# A minibinder against a Faecalicoccus JAB domain-containing protein

The starting design was a helical minibinder of 93 residues, lying with helices 1, 2 and 4 against a JAB domain-containing protein from Faecalicoccus. Nothing here was measured: every structure and every effect was predicted.

Target sequence: MNNKTYGLKEVNVRLCLKEGNTLYSQNEICTPKDAVSIMKDVLIEMDQEIALVVNVDTKGKPINFSMVSMGDINRSLVSVRNVYKSAILSNATSIILFHNHPSGDTQPSIEDFNVTNRIVEAGKLLGISLLDHIIVGAFDGREYSFRTSNPDIFENRIRENVLESLLEDSEVEEEDEMEM

Starting binder: SGEDEEKRRERLEKAEKAFELLDEADFDDKEIILVQKLILGFLGGGDPDLKVDDEEFDRFMDILKKYEDDPEKRRKELKKLAREIIERNRRER

A model of the two together, with the target as the first chain:
């Protein structure tokens, strides 16, 4: 057995990207599946709904994680801004979203579907892919994977010409570029 | 090297300030994505046509600050800056 310990650092994104606690594993943390394993252990014990994002590099290796909401998740907004802020600051190319259901029932709510759709869409526009959204149930760590159970969410049409779309003028505006 | 890491840290600090400005003002959805793509390009990620250098990022920050209360003018200026950045990147390839 390997005696080495491997860490995944928490980063806190408020005024600046600051390191927080480190989650430790006896196994190497090299793949998204490794991140899921670690996060299940964390989330199984939570008595409130929280949402976490794991930032992932171009090779699929987890970089760090960030808490994006705490408390009453049913009424809290998991903001696209907050999810992608730590990803951008960490130079991630993809993310994994996690949250827990303290009840133990892992079926997604309508809000869970809506937030997942919004994050998938933002990821396509930013070029930072949502790899999966995992809901972890309390007690025995049952999980629901959106990619496994609802893969069509992730198969939305690829958006071409994103830059052109973002820069498009809605109306012809005379002399805009000639202002004095 | 220590100089490269210090430069990266300085750019991260500027990027964090840009996110603060994004949180403080009223931005529409397309504008939020454009701002985030500019920040991403400054940090070395994202679209190769939208790589942002230090001078361009300073101009970006100035636009966010100067037109905080004029979203229509802000959007126009951000789009103009983005077009200039795209043109520069395409010329340099």
């Amino acid at each position: 057995m390997n005696n080495k310990t491997y860490g995944l650092k928490e980063v806190n994104v408020r005024l600046c990207l600051k390191e927080g606690n480190t989650l430790y594993s006896q196994n190497e943390i090299c793949t998204p599946k490794d991140a899921v394993s670690i996060m299940k252990d964390v989330l199984i014990e939570m008595d409130q709904e929280i949402a976490l994002v794991v930032n992932v590099d171009t090779k699929g290796k987890p970089i760090n994680f960030s808490m994006v909401s705490m408390g009453d998740i049913n009424r809290s907004l998991v903001s696209v801004r907050n999810v992608y802020k730590s990803a951008i600051l960490s130079n991630a190319t993809s993310i994994i979203l996690f949250h827990n259901h303290p009840s133990g029932d892992t079926q997604p709510s309508i809000e869970d579907f809506n937030v997942t759709n919004r994050i998938v869409e933002a990821g396509k526009l930013l070029g930072i892919s949502l790899l999966d959204h995992i809901i972890v149930g309390a007690f025995d760590g049952r999980e629901y994977s959106f990619r496994t159970s609802n893969p069509d969410i992730f198969e939305n049409r690829i958006r071409e010409n994103v830059l052109e779309s973002l820069l498009e003028d809605s109306e012809v505006e005379e002399e805009d570029e000639m202002e004095m | 090297s220590g100089e490269d890491e210090e430069k990266r840290r300085e750019r991260l600090e500027k990027a964090e300030k840009a996110f603060e400005l994004l949180d403080e003002a009223d931005f529409d959805d397309k504008e939020i994505i454009l701002v985030q793509k500019l920040i991403l390009g400054f940090l070395g990620g994202g679209d190769p046509d939208l790589k942002v250098d230090d001078e361009e990022f300073d101009r970006f920050m100035d636009i966010l600050k100067k037109y905080e209360d004029d979203p229509e003018k802000r959007r126009k200026e951000l789009k103009k800056l983005a077009r200039e950045i795209i043109e520069r990147n395409r010329r340099e390839r």

On binder helix 1, Phe19 rested against the target's Lys85, Ile88 and Leu89, while Asp23 formed salt bridges with its Arg81 and Lys85. Helix 2 covered the target's Ile88, Leu125 and Leu126, and joined helix 4 in holding a leucine-rich stretch comprising Leu163, Leu166 and Leu167.

Each trial mutated the template, meaning the best binder so far, and was compared with it.

## Trial 1: glutamate 16 to lysine

Changing glutamate 16 to lysine made predicted affinity fall sharply. From helix 1, the glutamate had touched the target's Cys16, Leu17 and Leu89 and hydrogen-bonded to the Leu17 backbone. Lysine kept Cys16 and Leu89 but lost Leu17. Its amine cannot accept a hydrogen bond as a carboxylate can, which may have mattered in this template.

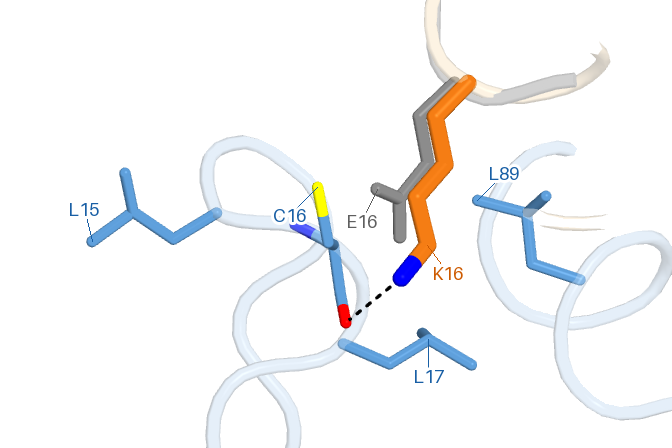
Glutamate 16 to lysine beside target Leu15, Cys16, Leu17 and Leu89, with the old side chain gray, the new one orange and target residues blue. Only one of the repeated predictions is pictured each time, with dashes for its possible hydrogen bonds; the text follows the consensus of the predictions, so the two can differ.

## Trial 2: phenylalanine 19 to tryptophan, glutamate 20 to tryptophan

Mutating both phenylalanine 19 and glutamate 20 to tryptophan was strongly disfavored by the calculation. Phe19 had occupied the target's patch around Ile88, and Glu20 had touched its Leu15. The mutant could not be placed reliably on the target. Adjacent bulky rings may have crowded helix 1, but neither could be blamed individually.

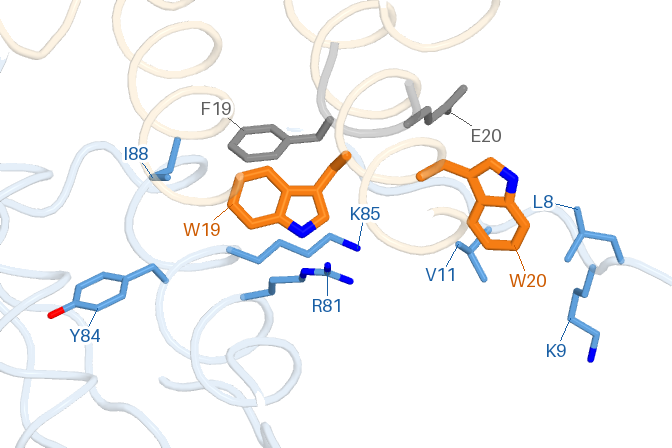
Tryptophans at 19 and 20, with target Arg81, Tyr84, Lys85 and Ile88 among the residues drawn.

## Trial 3: glutamine 36 to methionine

Replacing glutamine 36 with methionine gave a predicted gain. This helix 2 position kept its contacts with the target's Ile88 and Leu126 and added Tyr84, although binder Leu12 lost target Leu89. A flexible, nonpolar chain probably suited these hydrophobic neighbors better than an amide. Met36 entered the template.

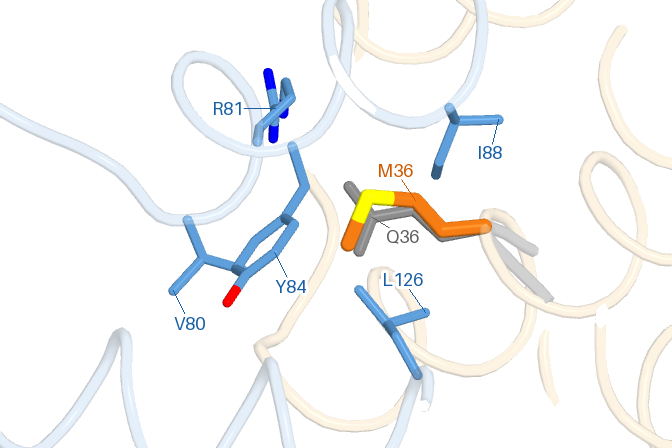
Glutamine 36 to methionine among target Val80, Arg81, Tyr84, Ile88 and Leu126.

## Trial 4: phenylalanine 19 to valine, glutamate 72 to leucine

Phenylalanine 19 to valine, with glutamate 72 to leucine, left predicted affinity about level. Valine retained the target's Lys85 and Leu89 but missed Ile88, which binder Ile39 now touched. On helix 4, Leu72 reached target Val172, where glutamate had held no stable contact. Gains may have offset losses, and the template stood.

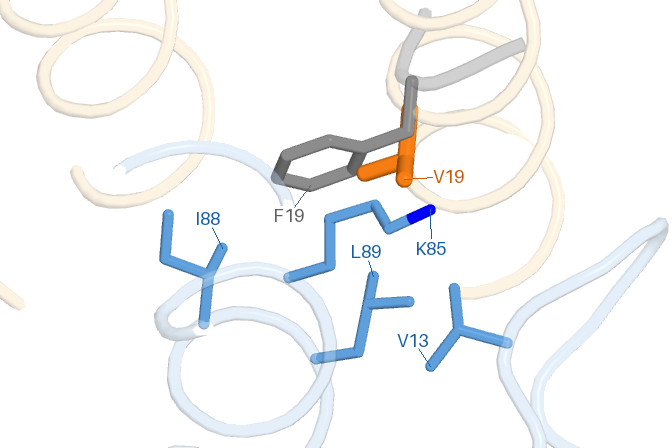
Phenylalanine 19 to valine near target Val13, Lys85, Ile88 and Leu89.

## Trial 5: leucine 34 to glutamate

The predicted effect of leucine 34 to glutamate was negative. On helix 2, the leucine had nestled against the target's Leu167. Glutamate touched Leu166 instead, the binder shifted, and its Lys79 also lost Leu167. A charge seemed a poor partner for this greasy stretch.

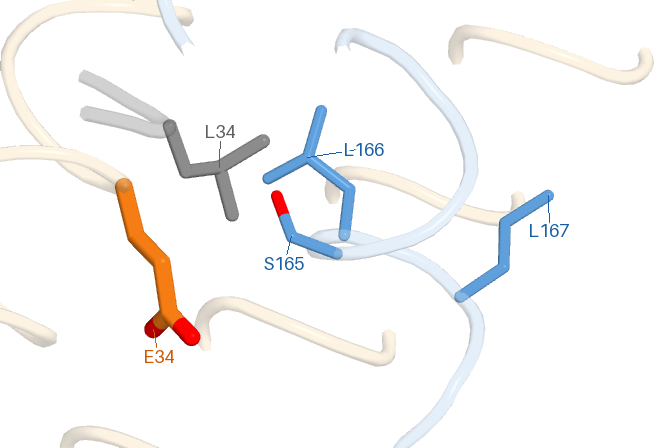
Leucine 34 to glutamate beside target Ser165, Leu166 and Leu167.

## Trial 6: phenylalanine 19 to alanine

Phenylalanine 19 to alanine brought a predicted loss. The methyl group merely grazed the target's Lys85 and Leu89 and missed Ile88. Binder Ile39 and Leu43 picked up contacts on that patch, apparently without making up for the ring. Made alone, this mutation suggested that position 19 needed some nonpolar bulk.

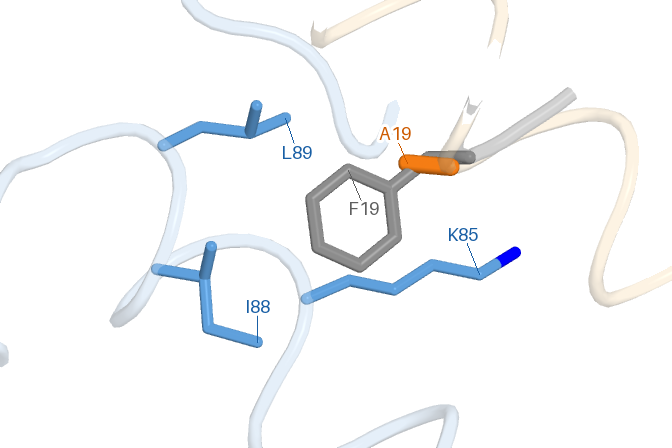
Phenylalanine 19 to alanine facing target Lys85, Ile88 and Leu89.

## Trial 7: methionine 36 to asparagine

With methionine 36 changed to asparagine, predicted affinity fell steeply. Asparagine still touched the target's Ile88 and Leu126 but not Tyr84, and binder Leu22 lost target Arg81. Like the original glutamine, it set an amide among hydrophobic groups, and its shorter reach probably filled the space poorly.

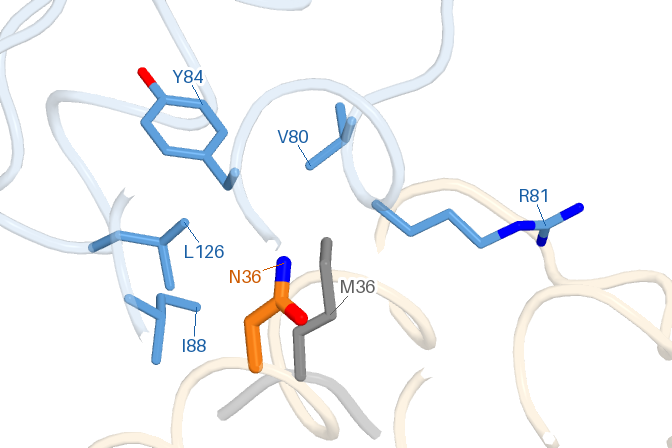
Methionine 36 to asparagine among target Val80, Arg81, Tyr84, Ile88 and Leu126.

## Trial 8: aspartate 23 to glutamate, isoleucine 32 to histidine

The calculation disfavored aspartate 23 to glutamate combined with isoleucine 32 to histidine. The longer acid kept the salt bridge to the target's Lys85 but only leaned against Arg81. On helix 2, His32 met target Leu77 and Arg81, where isoleucine had just brushed Arg81. Meanwhile binder Ile33 lost target Leu126, and Met36 lost Tyr84. Either mutation could have been responsible.

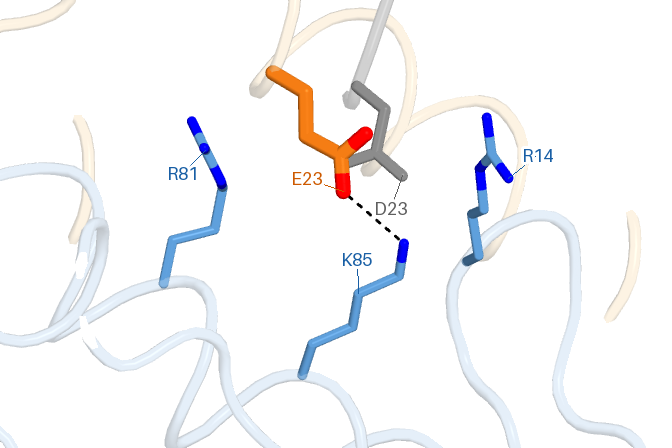
Aspartate 23 to glutamate near target Arg14, Arg81 and Lys85.

## Trial 9: phenylalanine 19 to histidine, glutamate 72 to arginine

A large predicted loss followed phenylalanine 19 to histidine with glutamate 72 to arginine. Histidine kept the target's Lys85 and Leu89 but lost Ile88, while Arg72 gained a salt bridge to target Asp176. Valine had also lost Ile88 without an overall penalty, so the ring's polarity was a plausible cause, though differing mutations at 72 clouded the comparison.

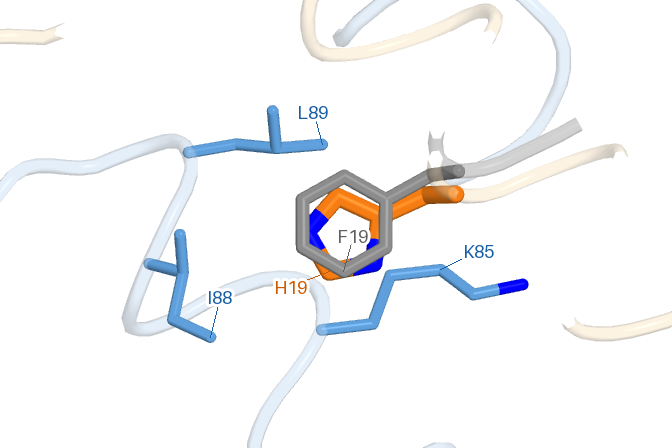
Phenylalanine 19 to histidine facing target Lys85, Ile88 and Leu89.

## Trial 10: glutamate 20 to valine, lysine 79 to alanine

The predicted effect of glutamate 20 to valine with lysine 79 to alanine was roughly neutral. Position 20 traded a faint contact with the target's Leu15 for an equally faint one with Arg14. On helix 4, Ala79 still touched target Leu167, and binder Arg83 gained a salt bridge to target Glu171. Neither original side chain appeared essential here, and the template was unchanged.

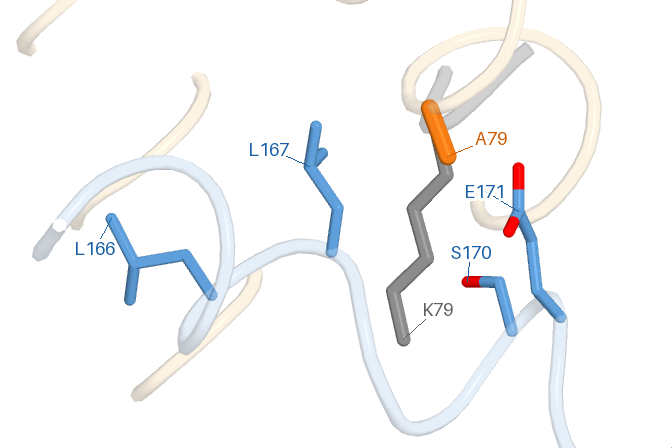
Lysine 79 to alanine near target Leu166, Leu167, Ser170 and Glu171.

## Trial 11: aspartate 29 to tyrosine, leucine 40 to glutamine

Predicted affinity rose with aspartate 29 to tyrosine and leucine 40 to glutamine, both on helix 2. Aspartate had lacked a lasting contact, whereas tyrosine lay against the target's Leu77 and Leu125. Gln40 kept leucine's contact with target Ile88 and added a hydrogen bond to the Leu126 backbone. Binder Ile32 and Leu43 also gained packing, although Met36 lost target Tyr84.

The ring's hydrophobic coverage, the amide's hydrogen bond, or both could have helped. The pair joined Met36 in the template.

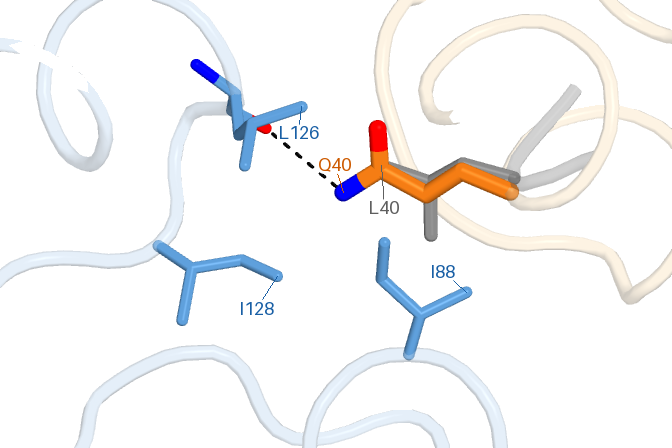
Leucine 40 to glutamine beside target Ile88, Leu126 and Ile128.

## Trial 12: glycine 44 to serine, arginine 75 to lysine

Glycine 44 to serine, with arginine 75 to lysine, was disfavored by the calculation. The loop glycine had skimmed the target's Asn91, while serine held no persistent contact, nor did either residue at 75 on helix 4. Binder Lys37 lost target Leu166, but the contacts offered little explanation.

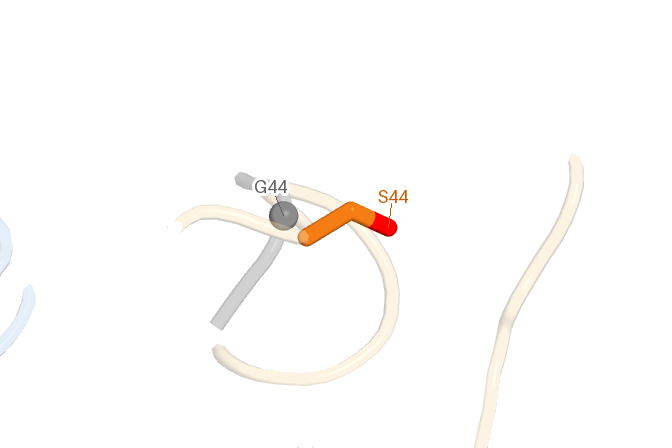
Glycine 44 to serine, with no target residue near enough to draw.

## Trial 13: glutamate 16 to lysine, isoleucine 86 to glutamine

Glutamate 16 to lysine, now with isoleucine 86 to glutamine, produced no clear predicted change. Lys16 again lost the bond to the target's Leu17 backbone and kept only Leu89. On helix 4, Gln86 preserved the contact with target Leu163 and added a hydrogen bond to Glu164. That bond may have compensated, or the newer template may have depended less on Glu16. The pair was not kept.

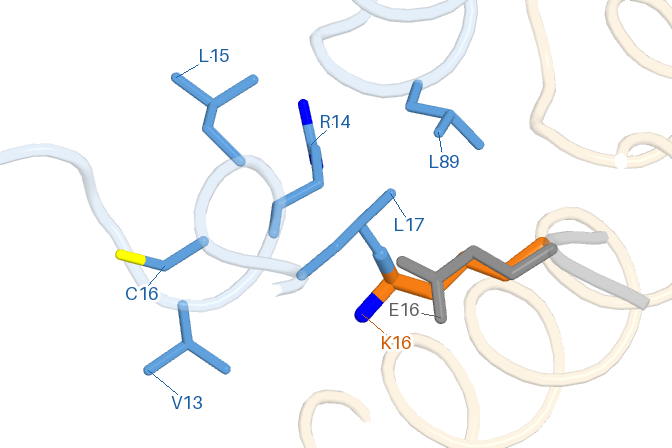
Glutamate 16 to lysine near target Leu15, Cys16, Leu17 and Leu89.

## Trial 14: lysine 76 to methionine

Predicted affinity scarcely moved with lysine 76 to methionine. In the starting design this helix 4 lysine had paired with target Asp176, but by now it had no consistent partner, and methionine found none. The template kept Lys76.

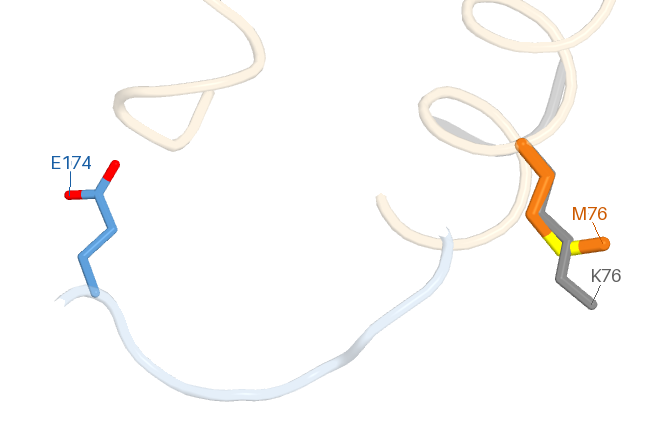
Lysine 76 to methionine near target Glu174.

## Trial 15: methionine 36 to valine, lysine 79 to methionine

Methionine 36 to valine with lysine 79 to methionine had a strongly negative predicted effect. Val36 still touched the target's Ile88 and Leu126. Met79 kept target Leu167 but lost lysine's bond to the Glu168 backbone and salt bridge to Asp169. The binder shifted, its Phe19 leaving target Ile88 and its Tyr29 leaving Leu125. Alanine at 79 had been tolerated earlier, casting suspicion on the short, branched valine, but nothing isolated it.

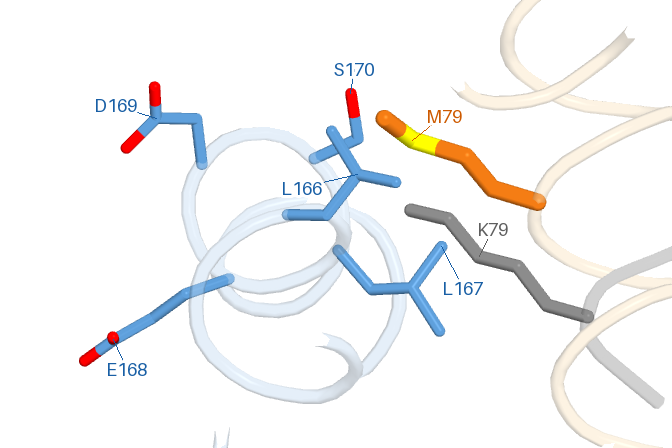
Lysine 79 to methionine near target Leu166, Leu167, Glu168 and Asp169.

## The final design and what the target favored

The best design came from trial 11 and carried Tyr29, Met36 and Gln40. It showed a large predicted gain over the start, with a confidently modelled interface.

Final binder: SGEDEEKRRERLEKAEKAFELLDEADFDYKEIILVMKLIQGFLGGGDPDLKVDDEEFDRFMDILKKYEDDPEKRRKELKKLAREIIERNRRER

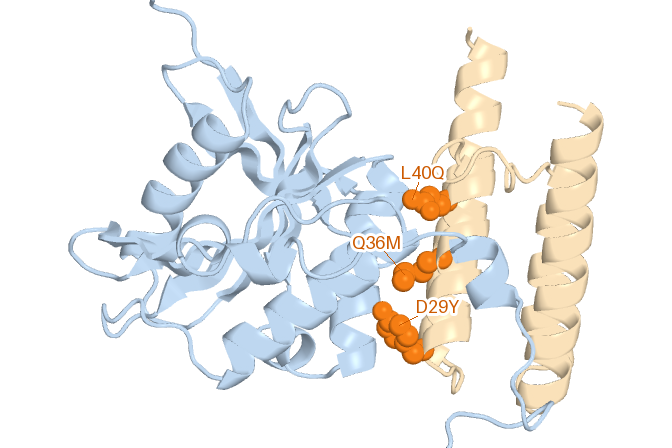
The final complex, with the target pale blue, the binder pale orange and side chains differing from the start as orange spheres.

The predictions favored nonpolar coverage of the target's helices: a long, flexible methionine at binder position 36 against target Ile88 and Leu126, a hydrophobic side chain such as phenylalanine at 19 against Lys85, Ile88 and Leu89, and leucine at 34 against Leu167. Tyr29 and Gln40 were favored as a pair, one covering leucines and the other bonding to exposed backbone.

Around that core, the model placed binder Glu16 at the target's Leu17 backbone, Asp23 at its Arg81, and Lys79 and Arg83 at its Asp169. Glu16 and Lys79 could be replaced in some combinations, and position 76 appeared to contribute little.

The clearest things to avoid, by the calculation, were a short amide at 36, an acid at 34, alanine at 19, tryptophans at both 19 and 20, and, at least alone in the starting design, lysine at 16.